Editing a nanobody against LptB

LptB is the ATP-binding protein that powers lipopolysaccharide export in Pseudomonadota. The site considered here spans several short helices, a strand and nearby loops, mixing greasy side chains with charged ones and exposed backbone.

Target sequence: MTEAALETRHLAVSFGGVRATRDVSFSVAPKELVAIIGPNGAGKSTLLNLITGVLKPDSGQVLTAGKDITGWKPHHIVRAGIGRKFQVPSTFDDLSVRENIEVSVNGPGAARGGGMNVDTVLERVGLTAKADTLACNLSHGHRQWLEIGMVLALRPRVLLLDEPTAGMTPEETARTAEIARDVAQVCSVVAIEHDMSFVRALNCRTVVLHQGALLRDSDFQTISEDEEVRDIYLGRQT

Starting nanobody: QVQLQESGGGLVQAGGSLRLSCAASGSVFDILKMGWYRQAPGKQREFVAISVVSIIKYAGSVKGRFTISRDNAKNTVYLQMNSLEPEDTAVYYCNVNVGYGKYWGQGTQVTVSA

Predicted starting complex, target first:
Amino acid sequence: MTEAALETRHLAVSFGGVRATRDVSFSVAPKELVAIIGPNGAGKSTLLNLITGVLKPDSGQVLTAGKDITGWKPHHIVRAGIGRKFQVPSTFDDLSVRENIEVSVNGPGAARGGGMNVDTVLERVGLTAKADTLACNLSHGHRQWLEIGMVLALRPRVLLLDEPTAGMTPEETARTAEIARDVAQVCSVVAIEHDMSFVRALNCRTVVLHQGALLRDSDFQTISEDEEVRDIYLGRQT
Amino acid sequence: QVQLQESGGGLVQAGGSLRLSCAASGSVFDILKMGWYRQAPGKQREFVAISVVSIIKYAGSVKGRFTISRDNAKNTVYLQMNSLEPEDTAVYYCNVNVGYGKYWGQGTQVTVSA
Repeated sequence: MTEAALETRHLAVSFGGVRATRDVSFSVAPKELVAIIGPNGAGKSTLLNLITGVLKPDSGQVLTAGKDITGWKPHHIVRAGIGRKFQVPSTFDDLSVRENIEVSVNGPGAARGGGMNVDTVLERVGLTAKADTLACNLSHGHRQWLEIGMVLALRPRVLLLDEPTAGMTPEETARTAEIARDVAQVCSVVAIEHDMSFVRALNCRTVVLHQGALLRDSDFQTISEDEEVRDIYLGRQT
Repeated sequence: QVQLQESGGGLVQAGGSLRLSCAASGSVFDILKMGWYRQAPGKQREFVAISVVSIIKYAGSVKGRFTISRDNAKNTVYLQMNSLEPEDTAVYYCNVNVGYGKYWGQGTQVTVSA
């Protein structure tokens, strides 16, 4: 296999005897778009925390482009090319949209010869018309797009989107899926969600987590028709 | 984790000056934002001044009177407050961003008497 943009090998972690991540192995190809899904409590956040260095695994490895980054500090992992947009907004509310992007372009986290052009980022996330608006005055959906842009501006190898559509309208969710597909043309994108509406709009390779383990890894159509996956989500919908 | 220590507050007469400082310690790596906010009794916390990478911004009410500066080697941010007015009376808070974390100081009281 050509070097994966992101790879986990037998990744595991436990807290007080609870196996929050159970021998998770998977890989993401360069410029691949992947959705990771599962009900709340399936281990999605723990997996992201292990990949981004927020948590250290008990065993297993995390690699990016063949480099072992297991247990590295978060700021080193960002510099190695793995950027994460968290569910909770992290914009600089007192700066304009343009200024928030400039922080990333000019900041220490920018990889591989500096950040992306500010106007290009604004266009890719659909915020050119809002460039001079303060981040605190953005709608929830526009703020999420700004956060995606701030990470994209670092020119990451892998962009991790942690529940990017939480609190969005259906129209905003569809637009966010378009943004994710466009961004996948320049870096690998891993989008984490528990709600199937965004994942359906992405229509991409879909990985299912359940109780800390990989249950499935297939195209979206196959996943959407999977009886065990449906049962897991039906049990959570009541 | 990151700890913040503010100092330099106190009582001053209108027209006077104070210099606040805030030192960050602990797991400090690549501090992006260092800034000052304030909260008067019964009011919401409000932005005063921030330094984010190469960007410096001030609230309109303090522009021209307050100056933010930082010493990256000491992980310390300063707020030079000149021409103080009674309306500047508040608890002043230091705020920093380190990686994905946002941290706040305990606050330092500034009181400006008429």

Every structure and binding effect here is computed, with nothing measured. Numbering runs sequentially along each chain rather than following an antibody scheme. Edits are always to the nanobody, and each design is built from and compared with the current lead, initially the starting sequence.

1. What do Ile55→Leu and Tyr100→Phe do together? In CDR2, Ile55 rests on LptB's Leu95 and Glu99. In CDR3, Tyr100 touches LptB's Phe86 and hydrogen-bonds to its Arg84 backbone. Prediction: computed binding goes down. No reliable pose emerges. Losing the tyrosine hydroxyl may matter, but the edits cannot be separated.

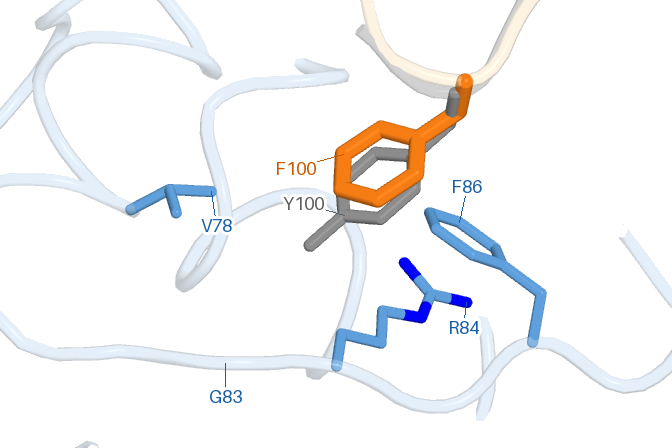
Tyr100→Phe near LptB's Val78, Arg84 and Phe86, with the old side chain gray, the new one orange and target residues blue. These views use one predicted model apiece and draw its polar contacts as dashes; a bond that most other predictions lack is treated as absent in the text.

2. How does Val52→Phe fare alongside Ile55→Leu? CDR2's Val52 sits against LptB's Phe92, Leu95 and Val103, and Ile55 against its Leu95 and Glu99. Prediction: this is a far poorer predicted binder. Its placement is uncertain, and a ring may be too large for the valine's space.

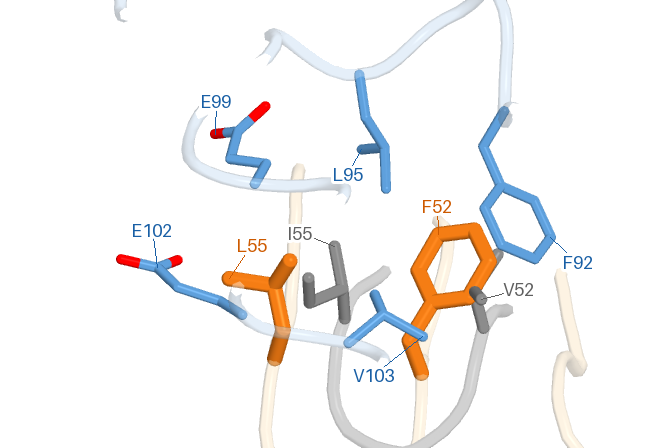
Val52→Phe and Ile55→Leu beside LptB's Phe92, Leu95, Glu99 and Val103.

3. What about Val53→Thr with Gly99→Gln? Val53 in CDR2 leans on LptB's Asn106, while Gly99 in CDR3 has no steady partner. Prediction: binding is improved in the model, making this the current lead. Thr53 only grazes LptB's Val103 and Gly107, but Gln99 reaches its Val78. The nanobody's Asp30 and Tyr100 also pick up LptB's His75 and Pro74, respectively. Broader coverage of that helix may explain the gain, though neither edit is tested alone.

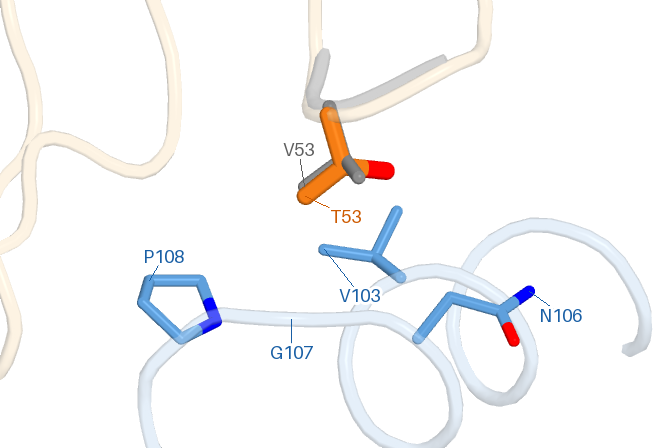
Val53→Thr near LptB's Val103, Asn106 and Gly107.

4. Do Phe29→Leu and Lys57→Arg change anything? Phe29 in CDR1 lies against LptB's His75. Lys57 in CDR2 touches LptB's Leu95 and forms a salt bridge with its Glu99. Prediction: the design is expected to bind more weakly. Leu29 hardly reaches the histidine, Arg57 keeps only the salt bridge, and Tyr100 loses its backbone hydrogen bond. Thinner packing is a plausible cause.

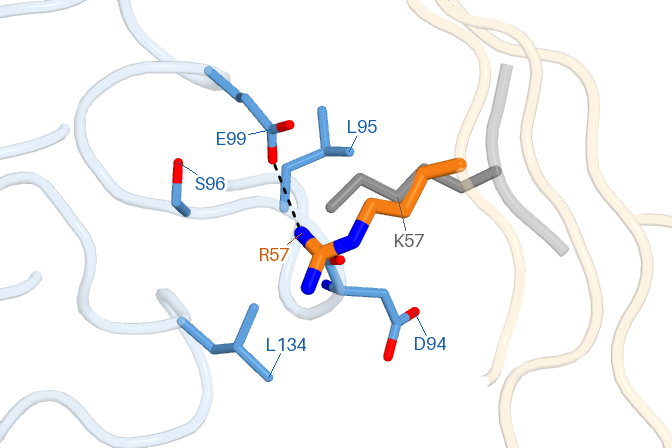
Lys57→Arg near LptB's Asp94, Leu95 and Glu99.

5. What follows from Asp30→Met, Ile55→Asn, Tyr100→Ile and Lys102→Met? CDR1's Asp30 pairs with LptB's Arg79 and touches its His75 and Pro108. Ile55 covers LptB's Leu95 and Glu99, Tyr100 lies among its Pro74, Val78, Arg84 and Phe86, and CDR3's Lys102 meets its Ser90. Prediction: a large computed loss. The complex cannot be modelled with confidence, perhaps because a salt bridge and an aromatic anchor disappear together.

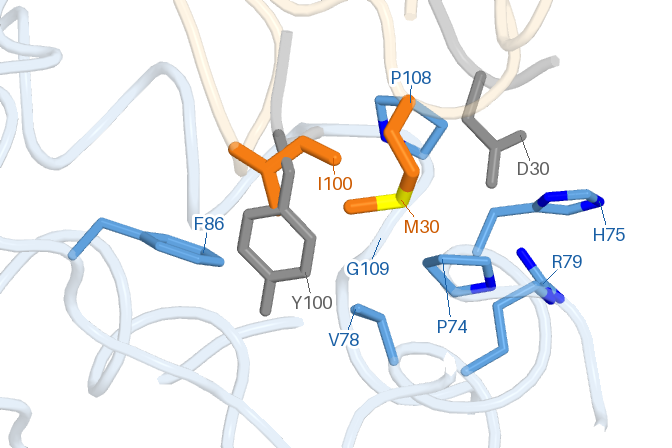
Tyr100→Ile and Asp30→Met near LptB's Pro74, His75, Arg79 and Phe86.

6. And Asp30→Glu, Asn97→Pro, Gln99→Ser and Tyr100→Leu? Asp30 pairs with LptB's Arg79. In CDR3, Asn97 touches LptB's Phe92, Gln99 its Val78, and Tyr100 the patch around its Arg84. Prediction: computed binding falls sharply. No dependable pose is found. Glutamate preserves the charge, but proline could distort CDR3, and leucine lacks tyrosine's ring and hydroxyl.

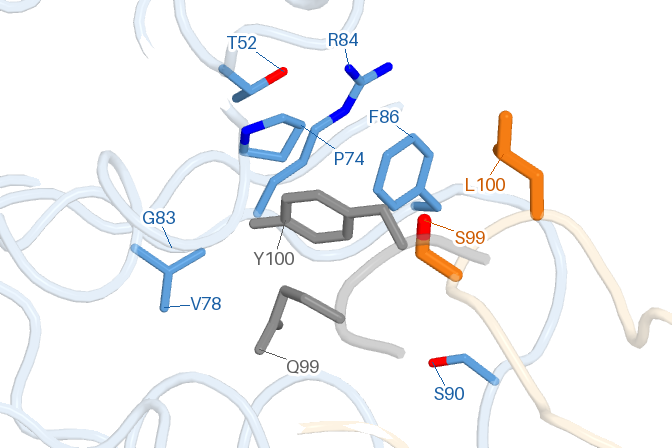
Tyr100→Leu and Gln99→Ser, laid onto the earlier design's pose, near LptB's Val78, Arg84 and Phe86.

7. What does Ser54→Arg do alone? This CDR2 serine has no consistent contact with the target. Prediction: modelled binding is essentially unchanged, and the current lead stays. Arg54 rests against LptB's Asn106 and hydrogen-bonds to it. The cost of ordering a long, flexible side chain may cancel the benefit.

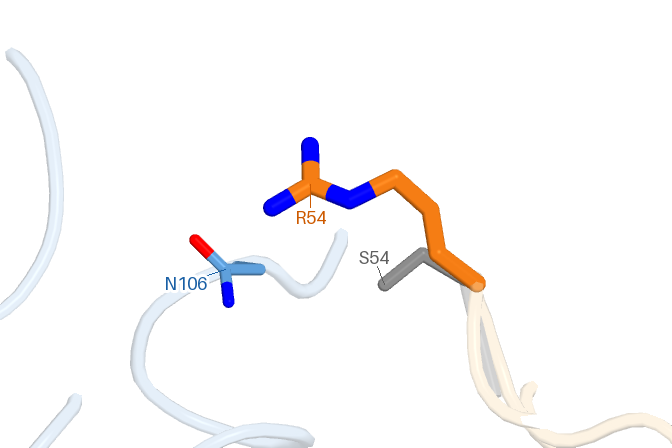
Ser54→Arg beside LptB's Asn106.

8. How do Asp30→Ser and Leu32→Arg play out? Asp30 supplies the salt bridge to LptB's Arg79, while Leu32, also in CDR1, nestles against its Phe92 and Pro108. Prediction: the pair is expected to bind much more weakly. The pose is unresolved. Removing a favorable charge and pushing another into a greasy patch could both hurt.

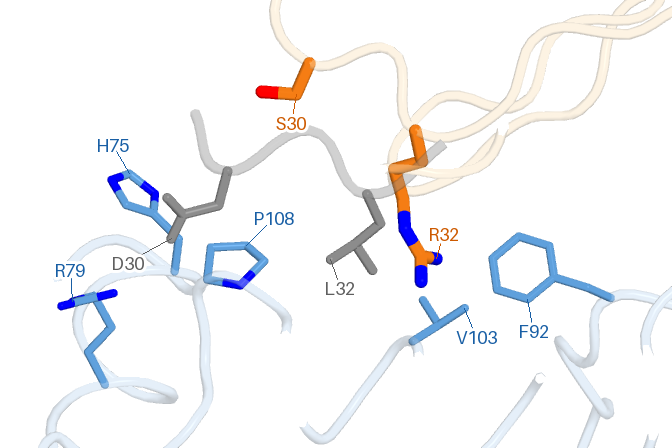
Leu32→Arg and Asp30→Ser near LptB's Arg79, Phe92 and Pro108.

9. What happens with Thr53→Phe and Lys102→Tyr? Thr53 brushes LptB's Val103 and Gly107, and Lys102 touches its Ser90. Prediction: computed binding is greatly reduced. No trustworthy arrangement appears. Either ring might crowd the interface, but the old, sparse contacts do not explain so large a drop.

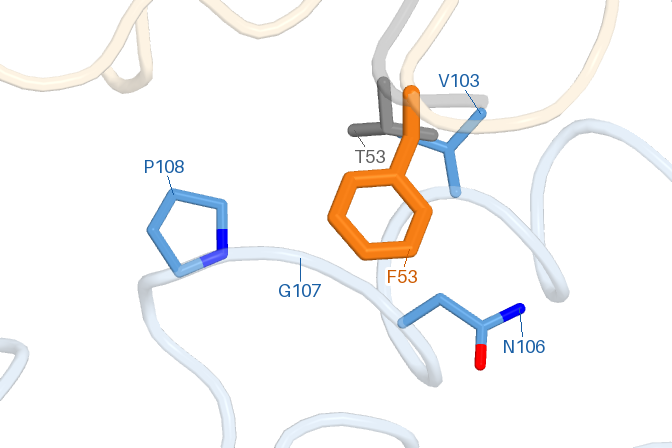
Thr53→Phe near LptB's Val103, Asn106, Gly107 and Pro108.

10. What comes of Phe29→Tyr, Leu32→Ile, Lys33→Leu and Asn97→Arg? Phe29 touches LptB's His75. The other three all meet its Phe92, with Leu32 also reaching its Pro108. Prediction: computed binding goes up, and all four edits enter the current lead. Tyr29 adds contact with LptB's Lys73, while Ile32 and Leu33 keep their predecessors' partners. Arg97 stays on the phenylalanine and hydrogen-bonds to LptB's Ser90 side chain and its Ser90 and Thr91 backbone. Those bonds and greasier surroundings for the target's ring may both help, though no single edit can take the credit.

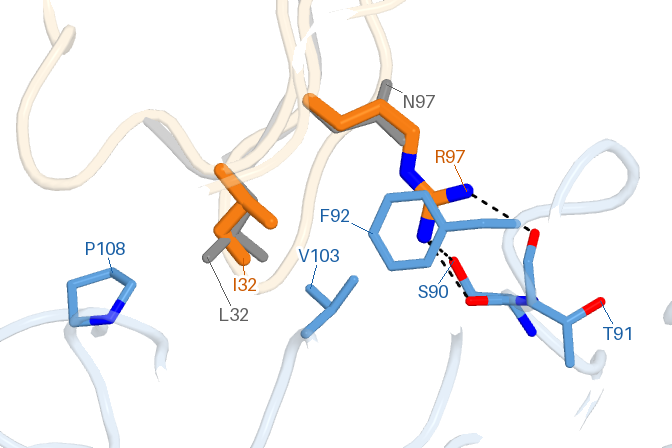
Leu32→Ile and Asn97→Arg near LptB's Ser90, Thr91, Phe92 and Pro108.

11. Where do Tyr29→Leu, Leu33→Phe, Ile55→His and Arg97→Ile take things? Tyr29 touches LptB's Lys73 and His75, Leu33 its Phe92, and Ile55 its Leu95 and Glu99. Arg97 bonds to the target's loop at Ser90 and Thr91. Prediction: a much poorer predicted binder results. Its binding mode is unclear. Isoleucine cannot make arginine's side-chain hydrogen bonds, one of several possible causes.

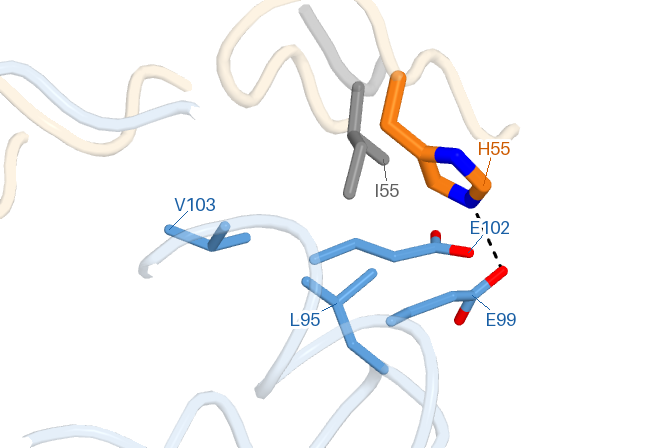
Ile55→His near LptB's Leu95, Glu99, Glu102 and Val103.

12. What is the effect of Lys57→Arg with Gln99→Phe? Lys57 meets LptB's Leu95 and Glu99, and Gln99 rests on its Val78. Prediction: modelled binding is reduced. Both replacements keep those partners, salt bridge included, and Arg97 even adds packing against LptB's Ser90. The contacts leave this loss unexplained.

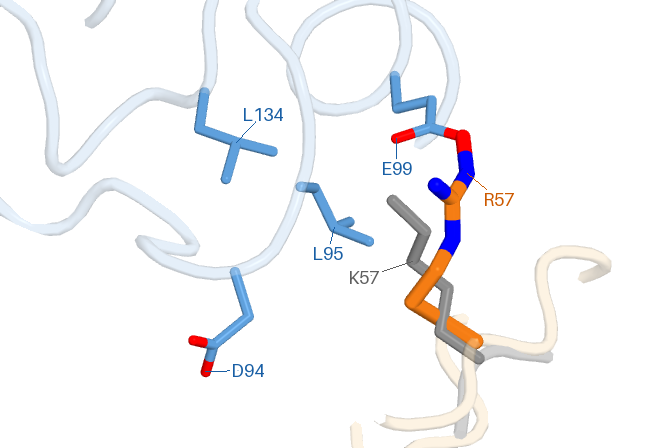
Lys57→Arg beside LptB's Leu95, Glu99 and Leu134.

13. What does Tyr100→Phe do by itself? Tyr100 lies against LptB's Pro74, Val78, Arg84 and Phe86, hydrogen-bonding to the Arg84 backbone. Prediction: a computed loss. Phe100 keeps three partners but loses both the bond and the packing with that arginine. Since only the hydroxyl is removed, it probably helps fasten the ring to the target's strand.

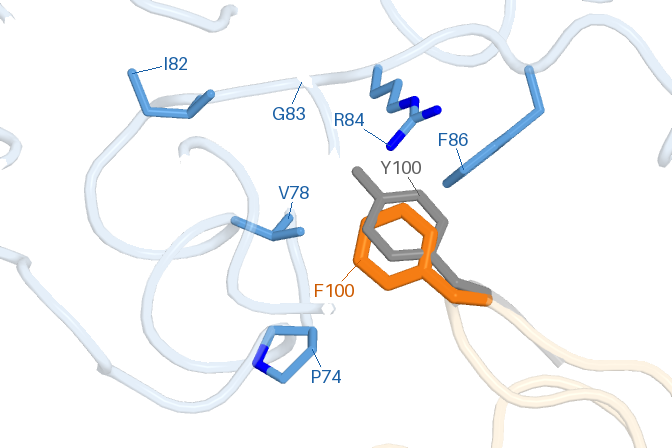
Tyr100→Phe among LptB's Pro74, Val78, Arg84 and Phe86.

14. How does Ser54→Arg behave in the current lead? Here Ser54 just skims LptB's Asn106. Prediction: computed binding stays about level, and the edit is not kept. Arg54 now finds no steady partner, suggesting that its bond in design 7 is incidental.

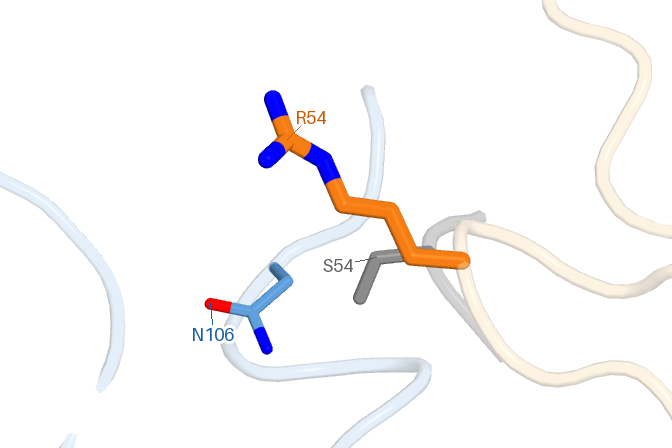
Ser54→Arg with LptB's Asn106.

15. What if Ile32→Leu accompanies Tyr100→Phe? Ile32 touches LptB's Phe92 and Pro108, and Tyr100 occupies the patch beside its Arg84. Prediction: the design is expected to bind more weakly. Leu32 keeps both contacts, while Phe100 holds only LptB's Pro74 and Phe86. Given design 13, the missing hydroxyl could account for the result.

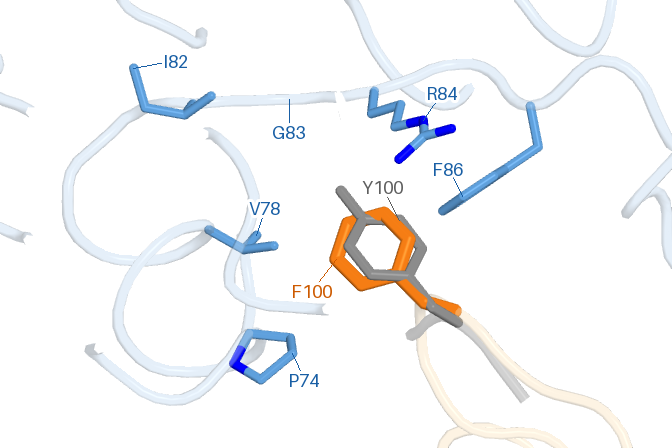
Tyr100→Phe near LptB's Pro74, Arg84 and Phe86.

16. What does Val52→Ala do? Val52 is surrounded by LptB's Phe92, Leu95 and Val103. Prediction: it is modelled to bind more tightly and becomes the current lead. Ala52 touches only LptB's Val103, and Arg97 gives up its bond to the target's Thr91 backbone. However, Ser54 now packs against and hydrogen-bonds to LptB's Asn106, and Lys57 bonds to its Asp94 backbone. A smaller side chain may let CDR2 settle closer, which also fits the loss with phenylalanine in design 2.

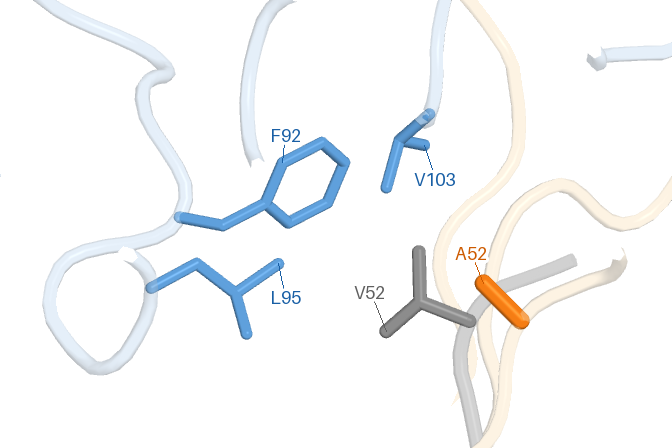
Val52→Ala beside LptB's Phe92, Leu95 and Val103.

17. What about Ile31→Leu? This CDR1 residue makes only glancing contact with LptB's Pro108. Prediction: computed binding goes down. Leu31 is just as peripheral, but Tyr29 loses a hydrogen bond that it makes to LptB's Lys73 in the current lead. The different branching may shift CDR1.

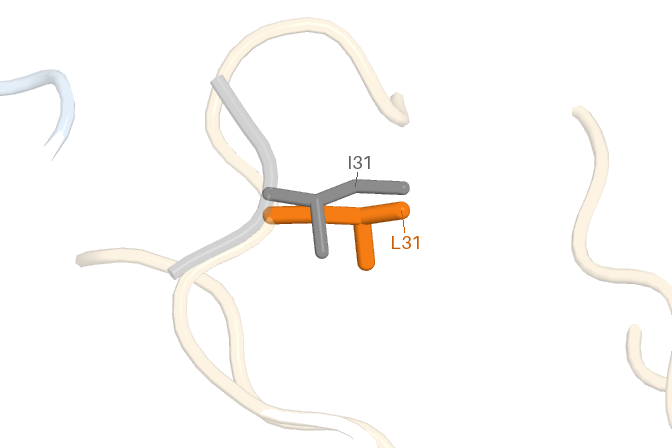
Ile31→Leu, with no target residue close enough to be drawn.

The best overall is design 16, a far better predicted binder than the start, with a confidently modelled interface. It carries Phe29→Tyr, Leu32→Ile, Lys33→Leu, Val52→Ala, Val53→Thr, Asn97→Arg and Gly99→Gln.

Final nanobody: QVQLQESGGGLVQAGGSLRLSCAASGSVYDIILMGWYRQAPGKQREFVAISATSIIKYAGSVKGRFTISRDNAKNTVYLQMNSLEPEDTAVYYCNVRVQYGKYWGQGTQVTVSA

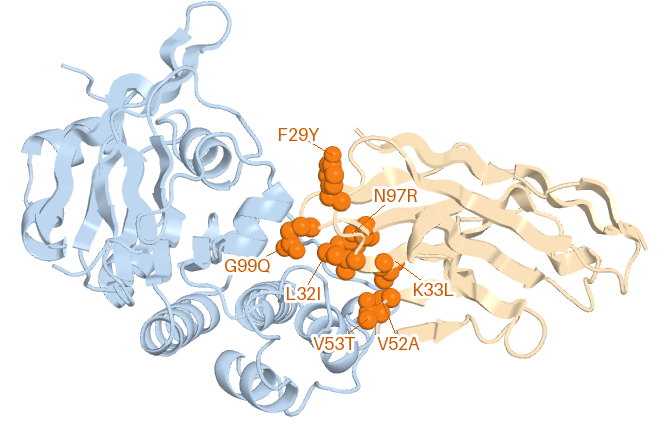
The whole final complex, with LptB pale blue, the nanobody pale orange and side chains that differ from the start as orange spheres.

So what does LptB want? Single edits give the clearest guidance: the predictions favor tyrosine at nanobody position 100, its hydroxyl available to the target's Arg84 backbone, a small residue at 52, and isoleucine over leucine at 31.

Other preferences rest on combined edits. In CDR1, the predictions favor tyrosine at 29 for LptB's Lys73 and His75, aspartate at 30 for its Arg79, and aliphatic residues at 32 and 33 for its Pro108 and Phe92. In CDR2, they favor isoleucine at 55 and lysine at 57 facing LptB's Glu99. In CDR3, they favor arginine at 97 for LptB's Ser90 and Phe92, and glutamine at 99 for its Val78. The framework's Tyr37 and Phe47 meet the target's Asp94 but are never varied.

The predictions argue against removing the hydroxyl at 100 and, less directly, against bulky rings at 52 or 53 or a positive charge at 32. Arginine at 54 brings no computed benefit, even when it adds a hydrogen bond.